# Designing a minibinder against a 7-cyano-7-deazaguanine reductase

The target is NADPH-dependent 7-cyano-7-deazaguanine reductase from *Alkalilimnicola ehrlichii*, an enzyme of the pathway that makes the tRNA nucleoside queuosine. The sequence used here may represent one domain of it.

Target sequence: MSTQPSKDLETFPNPRPERDFVLHMRIPEFTCLCPKTGQPDFATIHLDYVPDERCVELKSLKLYMWSFRDQGAFHEAITNEILDDLVRATEPRYMKVTAEFYVRGGIYTTVVAEHRKPGWAPAPKVELA

Starting binder, 79 residues: GIVRYAAAAIDIIEELIRDGRLDKAEELAEAFRNMFDDPEFFEFYRGKDGELTPDEEREFREALFKKLDYLLDLIRRNR

Co-folded model of the target and the binder:
Amino acid sequence: MSTQPSKDLETFPNPRPERDFVLHMRIPEFTCLCPKTGQPDFATIHLDYVPDERCVELKSLKLYMWSFRDQGAFHEAITNEILDDLVRATEPRYMKVTAEFYVRGGIYTTVVAEHRKPGWAPAPKVELA
Amino acid sequence: GIVRYAAAAIDIIEELIRDGRLDKAEELAEAFRNMFDDPEFFEFYRGKDGELTPDEEREFREALFKKLDYLLDLIRRNR
Repeated sequence: MSTQPSKDLETFPNPRPERDFVLHMRIPEFTCLCPKTGQPDFATIHLDYVPDERCVELKSLKLYMWSFRDQGAFHEAITNEILDDLVRATEPRYMKVTAEFYVRGGIYTTVVAEHRKPGWAPAPKVELA
Repeated sequence: GIVRYAAAAIDIIEELIRDGRLDKAEELAEAFRNMFDDPEFFEFYRGKDGELTPDEEREFREALFKKLDYLLDLIRRNR
């Protein structure tokens, strides 16, 4: 059986589609390559999303994130690629990808990319005693 | 390869320590330690970056964990 890296994202049915809830995943070990120097770039990826019909399966998400380590890309491009791939896989009501990049001796960049289904907005806050 | 990525990861952690960013240095060191301890990481590596023999992999992991544990101890002692 092959264990080759894959950008395929597995999903499973949202167990409670009748309500909005937020999933947060943090991937502090994200790695890609600087497109100009070929040196590793490191980042912490935060994924925040409100699922619609499907949730992303976590093992596939881990392998998906690892698949970028040999990919040279600007920080802006790779962050949006991650958002686009996850939106394509899960069609969420809302999703935000935040990438906090660490570059050796360079500028520290944070890229925030956001997707929202048309017409979706978070419910008004409810004050509880 | 994996050796180059590990060396770059160590360099970044050491740079964060030198810059006084100890909370971030600790977070990154712990994250890499967990990643390198994950058996799926080496399965993924064998499919992508070439292969280490079992003895080379064991030696690489031992040296890497020793270094990461040293850095974590250094960070925690210097808070």

The site spans two kinds of surface on the target. A helical face presents Lys59, Lys62, Leu63, Trp66 and Arg69, with Asp70 in the adjoining loop. Beside it, strands present Arg26, Thr31, Leu33, Pro40 and Phe42, bordered by the loop residues Pro28, Glu29 and Tyr102. The binder meets these surfaces with three helices and the loops around the third.

All structures and effects on binding described here come from computation, not experiment. Each design makes one edit to the best design so far and is compared with it.

## Helix 3 and the target's helical face

The first design puts leucine in place of Phe44, a residue of binder helix 3 that rests against the target's Pro5 and Arg69. The edit is predicted to be advantageous and is carried forward. Leucine keeps both contacts, adds Trp66 and forms a backbone hydrogen bond to Arg69. The binder's Glu40 also reaches the target's Leu63, and its Tyr45 hydrogen-bonds to Arg69, suggesting that a smaller hydrophobic side chain lets the whole helix settle closer.

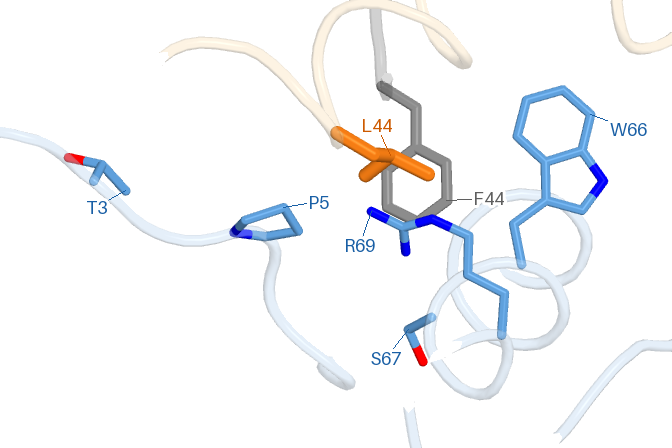
Leucine in place of binder Phe44 near the target's Pro5, Trp66 and Arg69, with the old side chain gray, the new one orange and target residues blue. Dashes in these pictures mark polar contacts in a single prediction; a bond that most other predictions lack is treated as absent in the text.

One turn earlier, the binder's Phe41 lies against the target's Trp66 and Arg69. Leucine in place of Phe41 scores below the best design so far. It retains Trp66 but loses Arg69, and the binder's Glu40 leaves Leu63. A flat aromatic ring probably bridges the tryptophan and arginine better than a branched aliphatic group does.

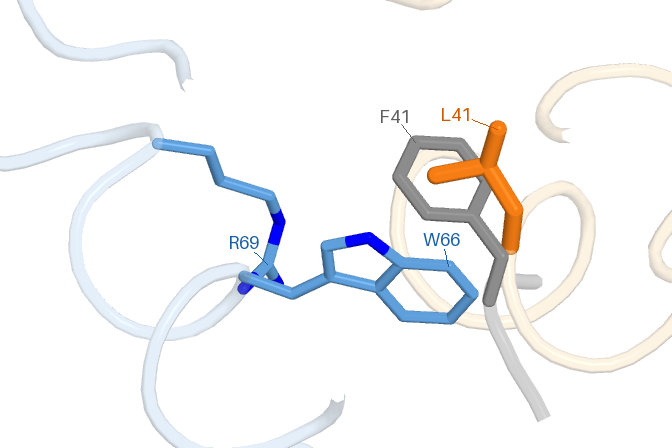
Leucine in place of binder Phe41, with the target's Trp66 and Arg69.

## Helices 1 and 2 along the strands and loops

In binder helix 2, Ala31 touches the target's Pro28. Lysine in place of Ala31 is predicted to be severely damaging. The complex cannot be modelled with confidence, so no new contacts can be assigned. A likely explanation is that the helix runs too close to the target here to admit a long, charged side chain.

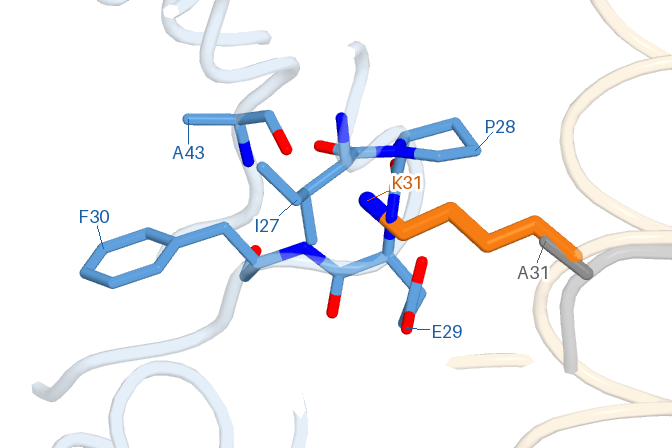
Lysine in place of binder Ala31, laid onto the earlier design's pose beside the target's Pro28, Glu29 and Phe30.

Near the start of binder helix 1, Arg4 only grazes the target's Gln39. With phenylalanine in place of Arg4, the design scores below the best so far. The ring finds the target's Pro40, while the binder's Glu40 loses Leu63 across the site. These contacts offer no clear explanation, although a wholly nonpolar group may be ill suited to this edge of the interface.

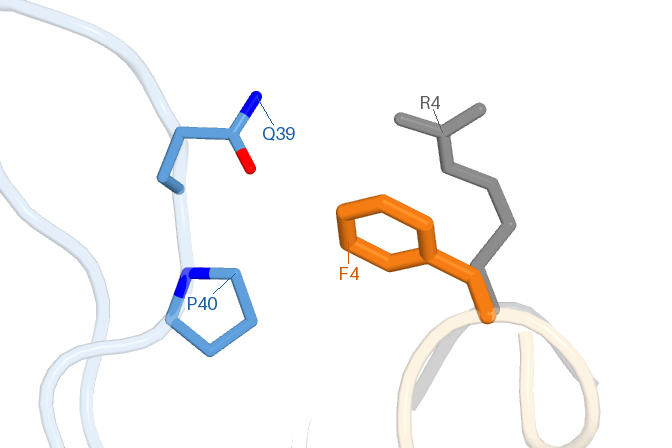
Phenylalanine in place of binder Arg4, with the target's Gln39 and Pro40.

The next design has asparagine in place of Ala8, whose methyl group sits against the target's Pro40 and Phe42. This edit is predicted to be damaging. Asparagine keeps both neighbours and hydrogen-bonds to Gln39, but the bond from binder Tyr45 to target Arg69 disappears. Placing a larger, polar amide against a hydrophobic patch may cost more than one new hydrogen bond repays.

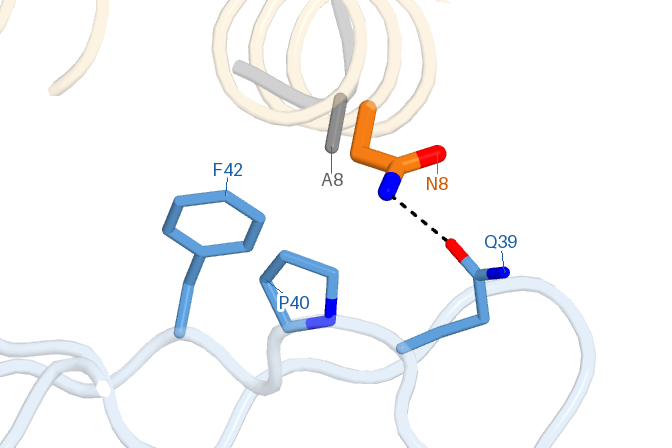
Asparagine in place of binder Ala8, with the target's Gln39, Pro40 and Phe42.

Lys24, in binder helix 2, touches and hydrogen-bonds to the target's Tyr102. Glutamate in place of Lys24 is predicted to be tolerated, with no real gain, and is not adopted. Since the glutamate makes no lasting contact with the target, the lysine's interactions appear to contribute little.

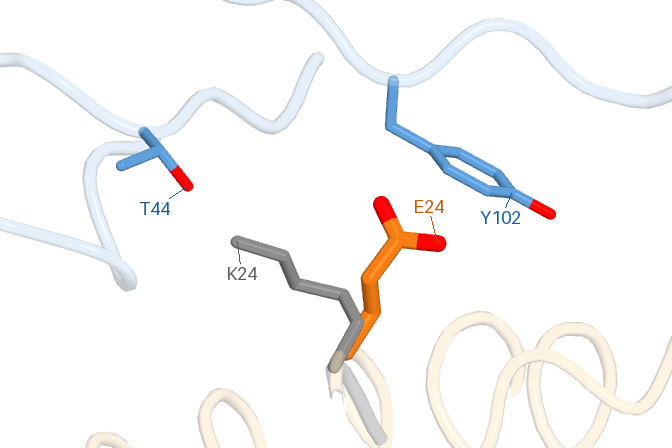
Glutamate in place of binder Lys24, with the target's Thr44 and Tyr102.

Back in helix 1, the binder's Ile12 contacts the target's Phe42, Tyr102 and Arg104. Leucine in place of Ile12 scores above the best design so far and joins Leu44 in all later designs. It keeps the two aromatic partners and gives up Arg104. Leucine branches farther from the backbone than isoleucine, which may fit these rings better and is generally more favorable in a helix.

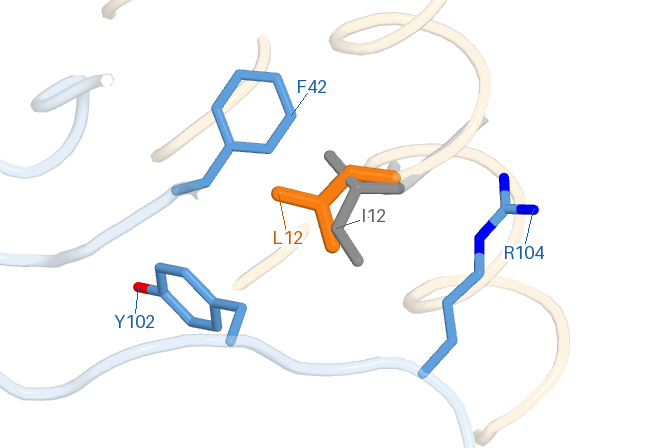
Leucine in place of binder Ile12, with the target's Phe42, Tyr102 and Arg104.

Helix 2 approaches the same patch through the binder's Phe32, which meets the target's Glu29 and Phe42. A design with histidine in place of Phe32 scores about level with the best so far and is set aside. Histidine keeps only Glu29, and binder Leu44 loses its packing against Arg69. The binder's Tyr5 now touches Phe42, however, and may compensate.

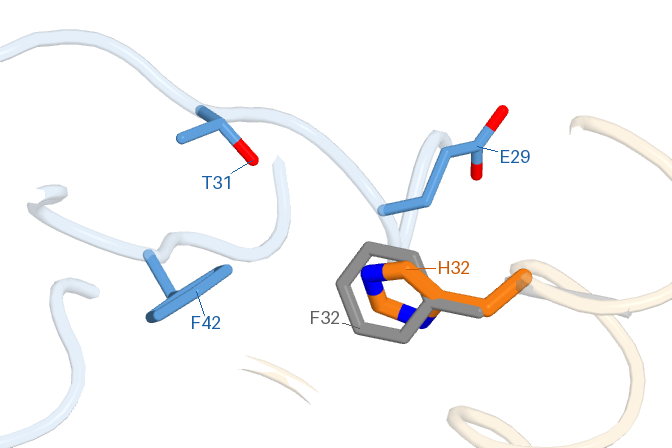
Histidine in place of binder Phe32, with the target's Glu29, Thr31 and Phe42.

Another edit puts tyrosine in place of Arg4, the binder residue in glancing contact with the target's Gln39. It is predicted to be tolerated but brings no advantage, so arginine stays. Tyrosine lies against Gln39 and Pro40 and hydrogen-bonds to the glutamine. Its hydroxyl may suit this edge better than phenylalanine's bare ring, though the two are tested in slightly different backgrounds.

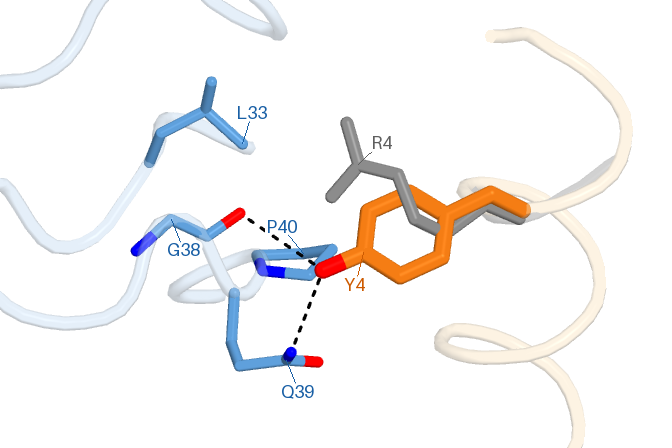
Tyrosine in place of binder Arg4, with the target's Leu33, Gln39 and Pro40.

## Around the target's Trp66, Arg69 and Phe42

Arginine in place of Phe41 changes the binder's contact with the target's Trp66 and Arg69. The design scores far below the best so far. The new arginine still touches Trp66 and forms a salt bridge with Glu29, but it loses Arg69, and contacts shift along binder helices 1 and 2. The salt bridge apparently cannot replace the aromatic ring, and a positive charge near Arg69 may add to the cost.

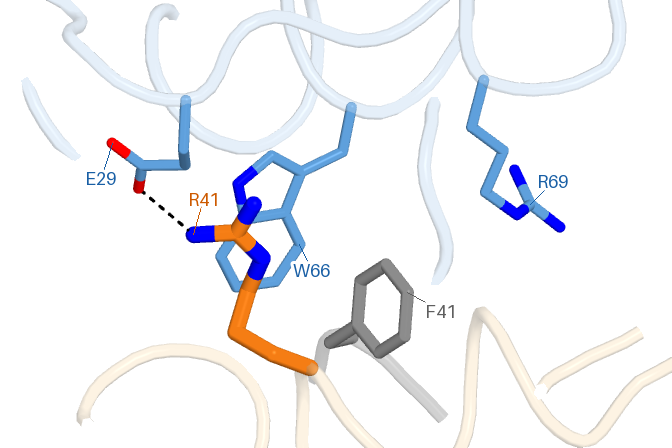
Arginine in place of binder Phe41, with the target's Glu29, Trp66 and Arg69.

The binder's Leu12 touches the target's Phe42 and Tyr102. Valine in place of Leu12 is predicted to be damaging. The shorter side chain reaches only Phe42, and contacts gained elsewhere do not make up the difference. With the isoleucine comparison, this suggests that the position needs both the reach to span two rings and the shape of leucine.

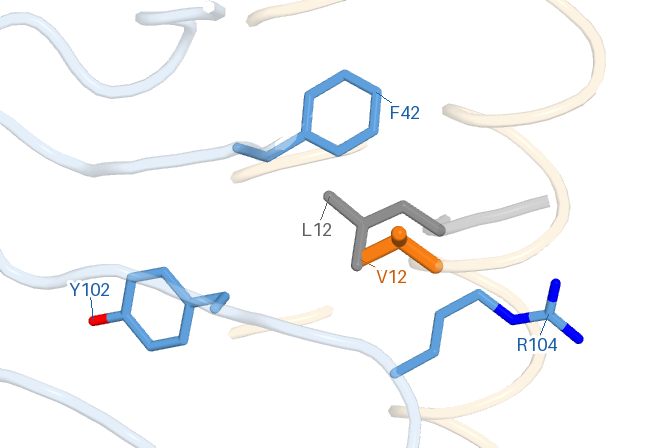
Valine in place of binder Leu12, with the target's Phe42, Tyr102 and Arg104.

Next comes aspartate in place of Ala9, a residue of binder helix 1 in contact with the target's Phe42. The edit is predicted to be advantageous, and this becomes the best design so far. Aspartate exchanges Phe42 for a salt bridge with Arg69. Binder Tyr5 moves from Thr31 to Leu33, binder Leu28 gains Pro28 and binder Met35 gains Arg69, while Leu44 loses its backbone hydrogen bond. Pairing with the arginine's charge is the likeliest source of the gain, though the rearrangement may contribute.

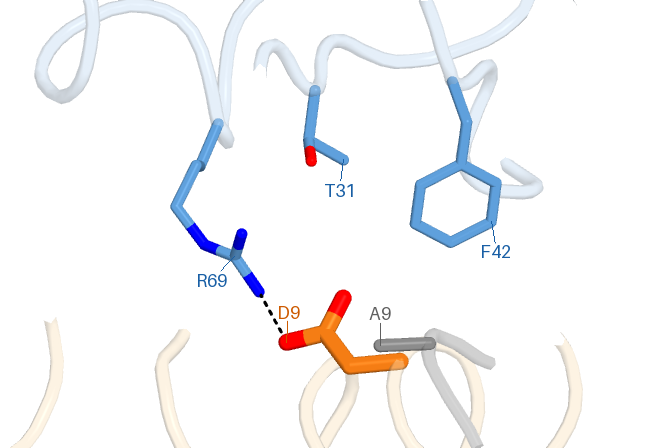
Aspartate in place of binder Ala9, with the target's Thr31, Phe42 and Arg69.

Met35, in binder helix 2, now lies against the target's Trp66 and Arg69. With tyrosine in place of Met35, the design falls far below the best so far. Tyrosine touches Trp66 and hydrogen-bonds to Glu29 but loses Arg69. The binder shifts, and its Tyr5, Ala8 and Ala31 lose Leu33, Pro40 and Glu29, respectively. A rigid ring probably cannot fit the space that flexible methionine occupies.

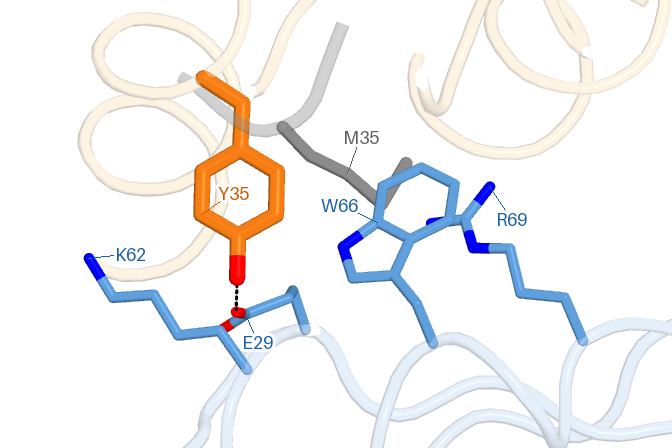
Tyrosine in place of binder Met35, with the target's Glu29, Lys62, Trp66 and Arg69.

## The connecting loop and the start of helix 3

In the loop before helix 3, the binder's Asp38 forms a salt bridge with the target's Lys62 and touches Trp66. Glutamine in place of Asp38 is predicted to be tolerated, without improving on the best design so far. It keeps Trp66 and loses the salt bridge, which may be worth little if it is exposed to water.

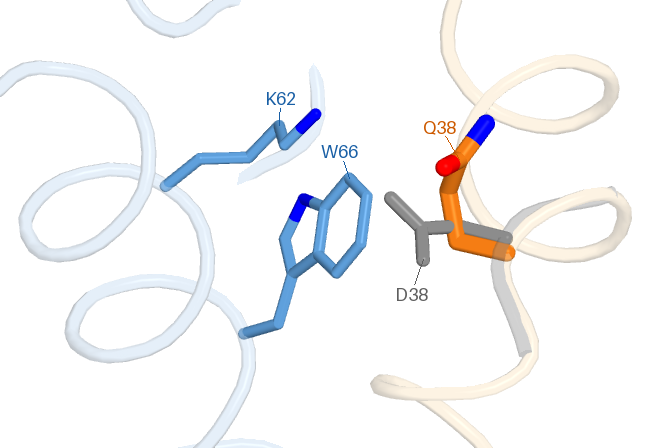
Glutamine in place of binder Asp38, with the target's Lys62 and Trp66.

Serine in place of Asp38 alters the same contacts with the target's Lys62 and Trp66. This design scores about the same as the best so far, and aspartate is retained. Serine also touches Trp66 without pairing with Lys62, so neither charge nor a particular length seems essential here.

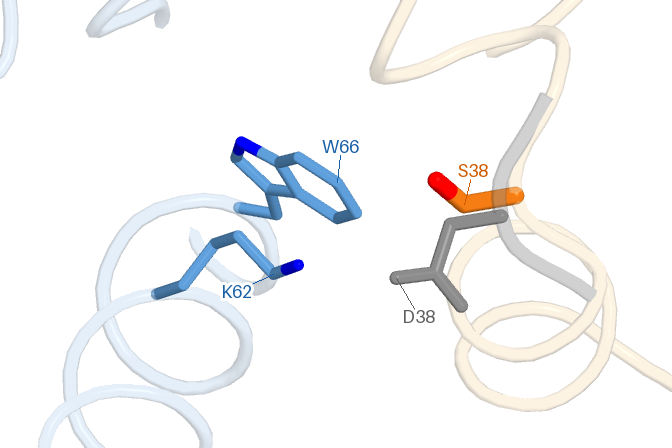
Serine in place of binder Asp38, with the target's Lys62 and Trp66.

A further design has tyrosine in place of Phe41, against the target's Trp66 and Arg69. The edit is predicted to be tolerated but offers no gain and is not kept. Tyrosine preserves both contacts and adds a hydrogen bond to Arg69, while binder Tyr5 loses Leu33. The ring seems to matter more than the hydroxyl.

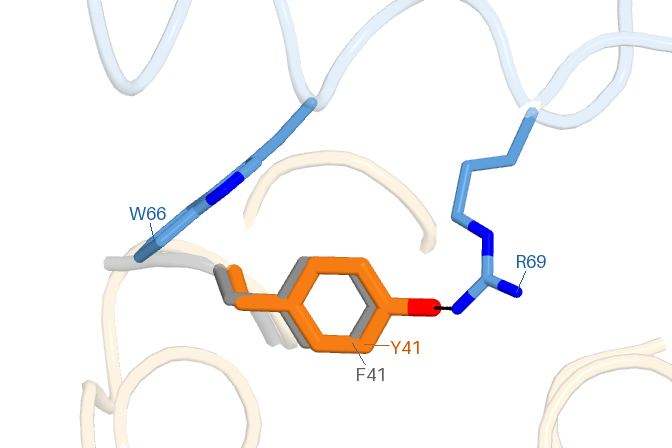
Tyrosine in place of binder Phe41, with the target's Trp66 and Arg69.

The binder's Glu40 pairs with the target's Lys59 and rests against Leu63. Aspartate in place of Glu40 scores roughly level, leaving the best design so far unchanged. Both contacts survive the shortening, which suggests that either acid can serve.

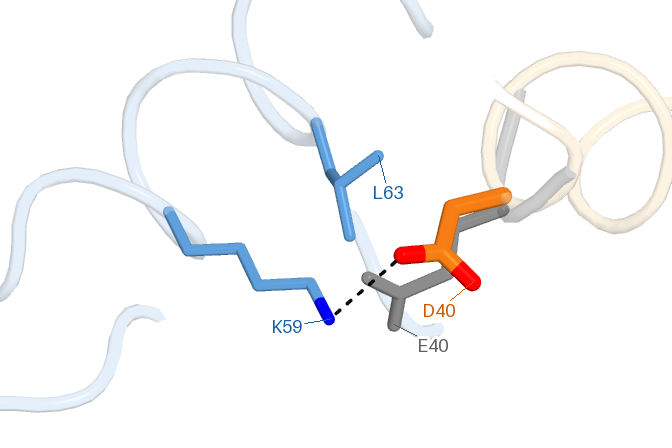
Aspartate in place of binder Glu40, with the target's Lys59 and Leu63.

With methionine in place of Phe41, the edit again falls on the binder's contact with the target's Trp66 and Arg69. The result is predicted to be severely damaging. Methionine loses both partners and touches Lys62 instead, as the binder shifts and its Tyr5, Ala31 and Phe32 lose contacts. Hydrophobicity alone seems insufficient: of the residues tried here, only the aromatic ones hold both partners.

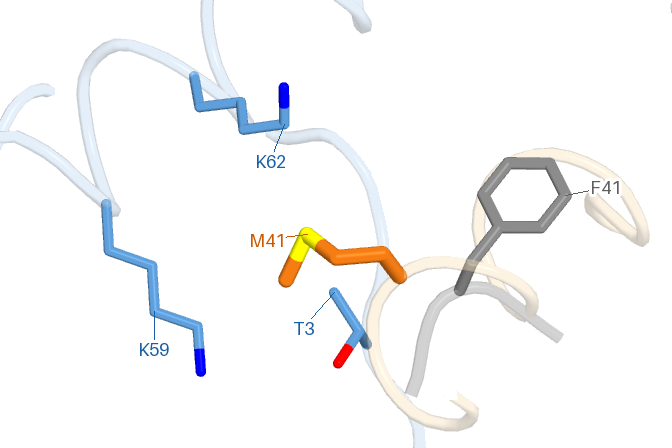
Methionine in place of binder Phe41, with the old binder laid onto the new pose beside the target's Thr3, Lys59 and Lys62.

## What the target wants from a binder

The best design overall carries leucine in place of Phe44, leucine in place of Ile12 and aspartate in place of Ala9. It scores far above the starting design, and its interface is predicted with confidence.

Final binder: GIVRYAAADIDLIEELIRDGRLDKAEELAEAFRNMFDDPEFFELYRGKDGELTPDEEREFREALFKKLDYLLDLIRRNR

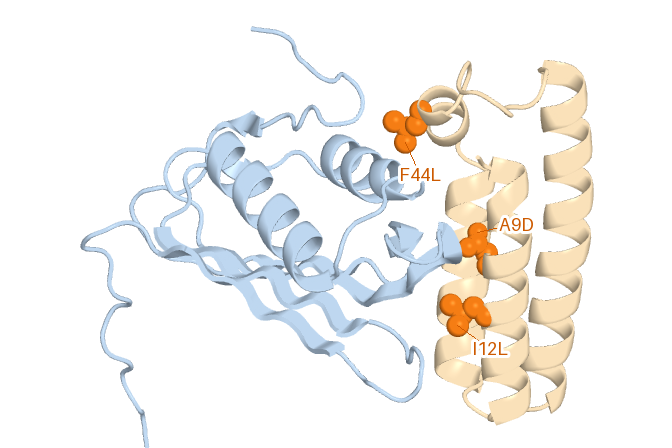
The whole final complex, with the target pale blue, the binder pale orange and the side chains that differ from the start as orange spheres.

The predictions favor a binder built around the target's Trp66 and Arg69. Binder position 41 needs an aromatic ring, phenylalanine or tyrosine, to span them. Flexible Met35 lies against the same pair, Leu44 fits beside Trp66 and Leu63, and Asp9 answers the charge of Arg69. On the neighbouring surface, the predictions favor leucine at binder position 12 against the target's Phe42 and Tyr102, and alanine at positions 8 and 31, where space appears tight.

Other binder positions are more permissive. Position 40 accepts either acid opposite the target's Lys59, position 38 accepts neutral polar residues, and glutamate at 24, histidine at 32 and tyrosine at 4 each make little predicted difference.

The edits to avoid are a nonaromatic residue at 41, a bulky ring at 35, larger polar or charged side chains at 8 and 31, a shortened side chain at 12 and phenylalanine at 4. Several of these gain a hydrogen bond or salt bridge and still score lower, so the predictions favor new polar contacts only where the surrounding fit is preserved.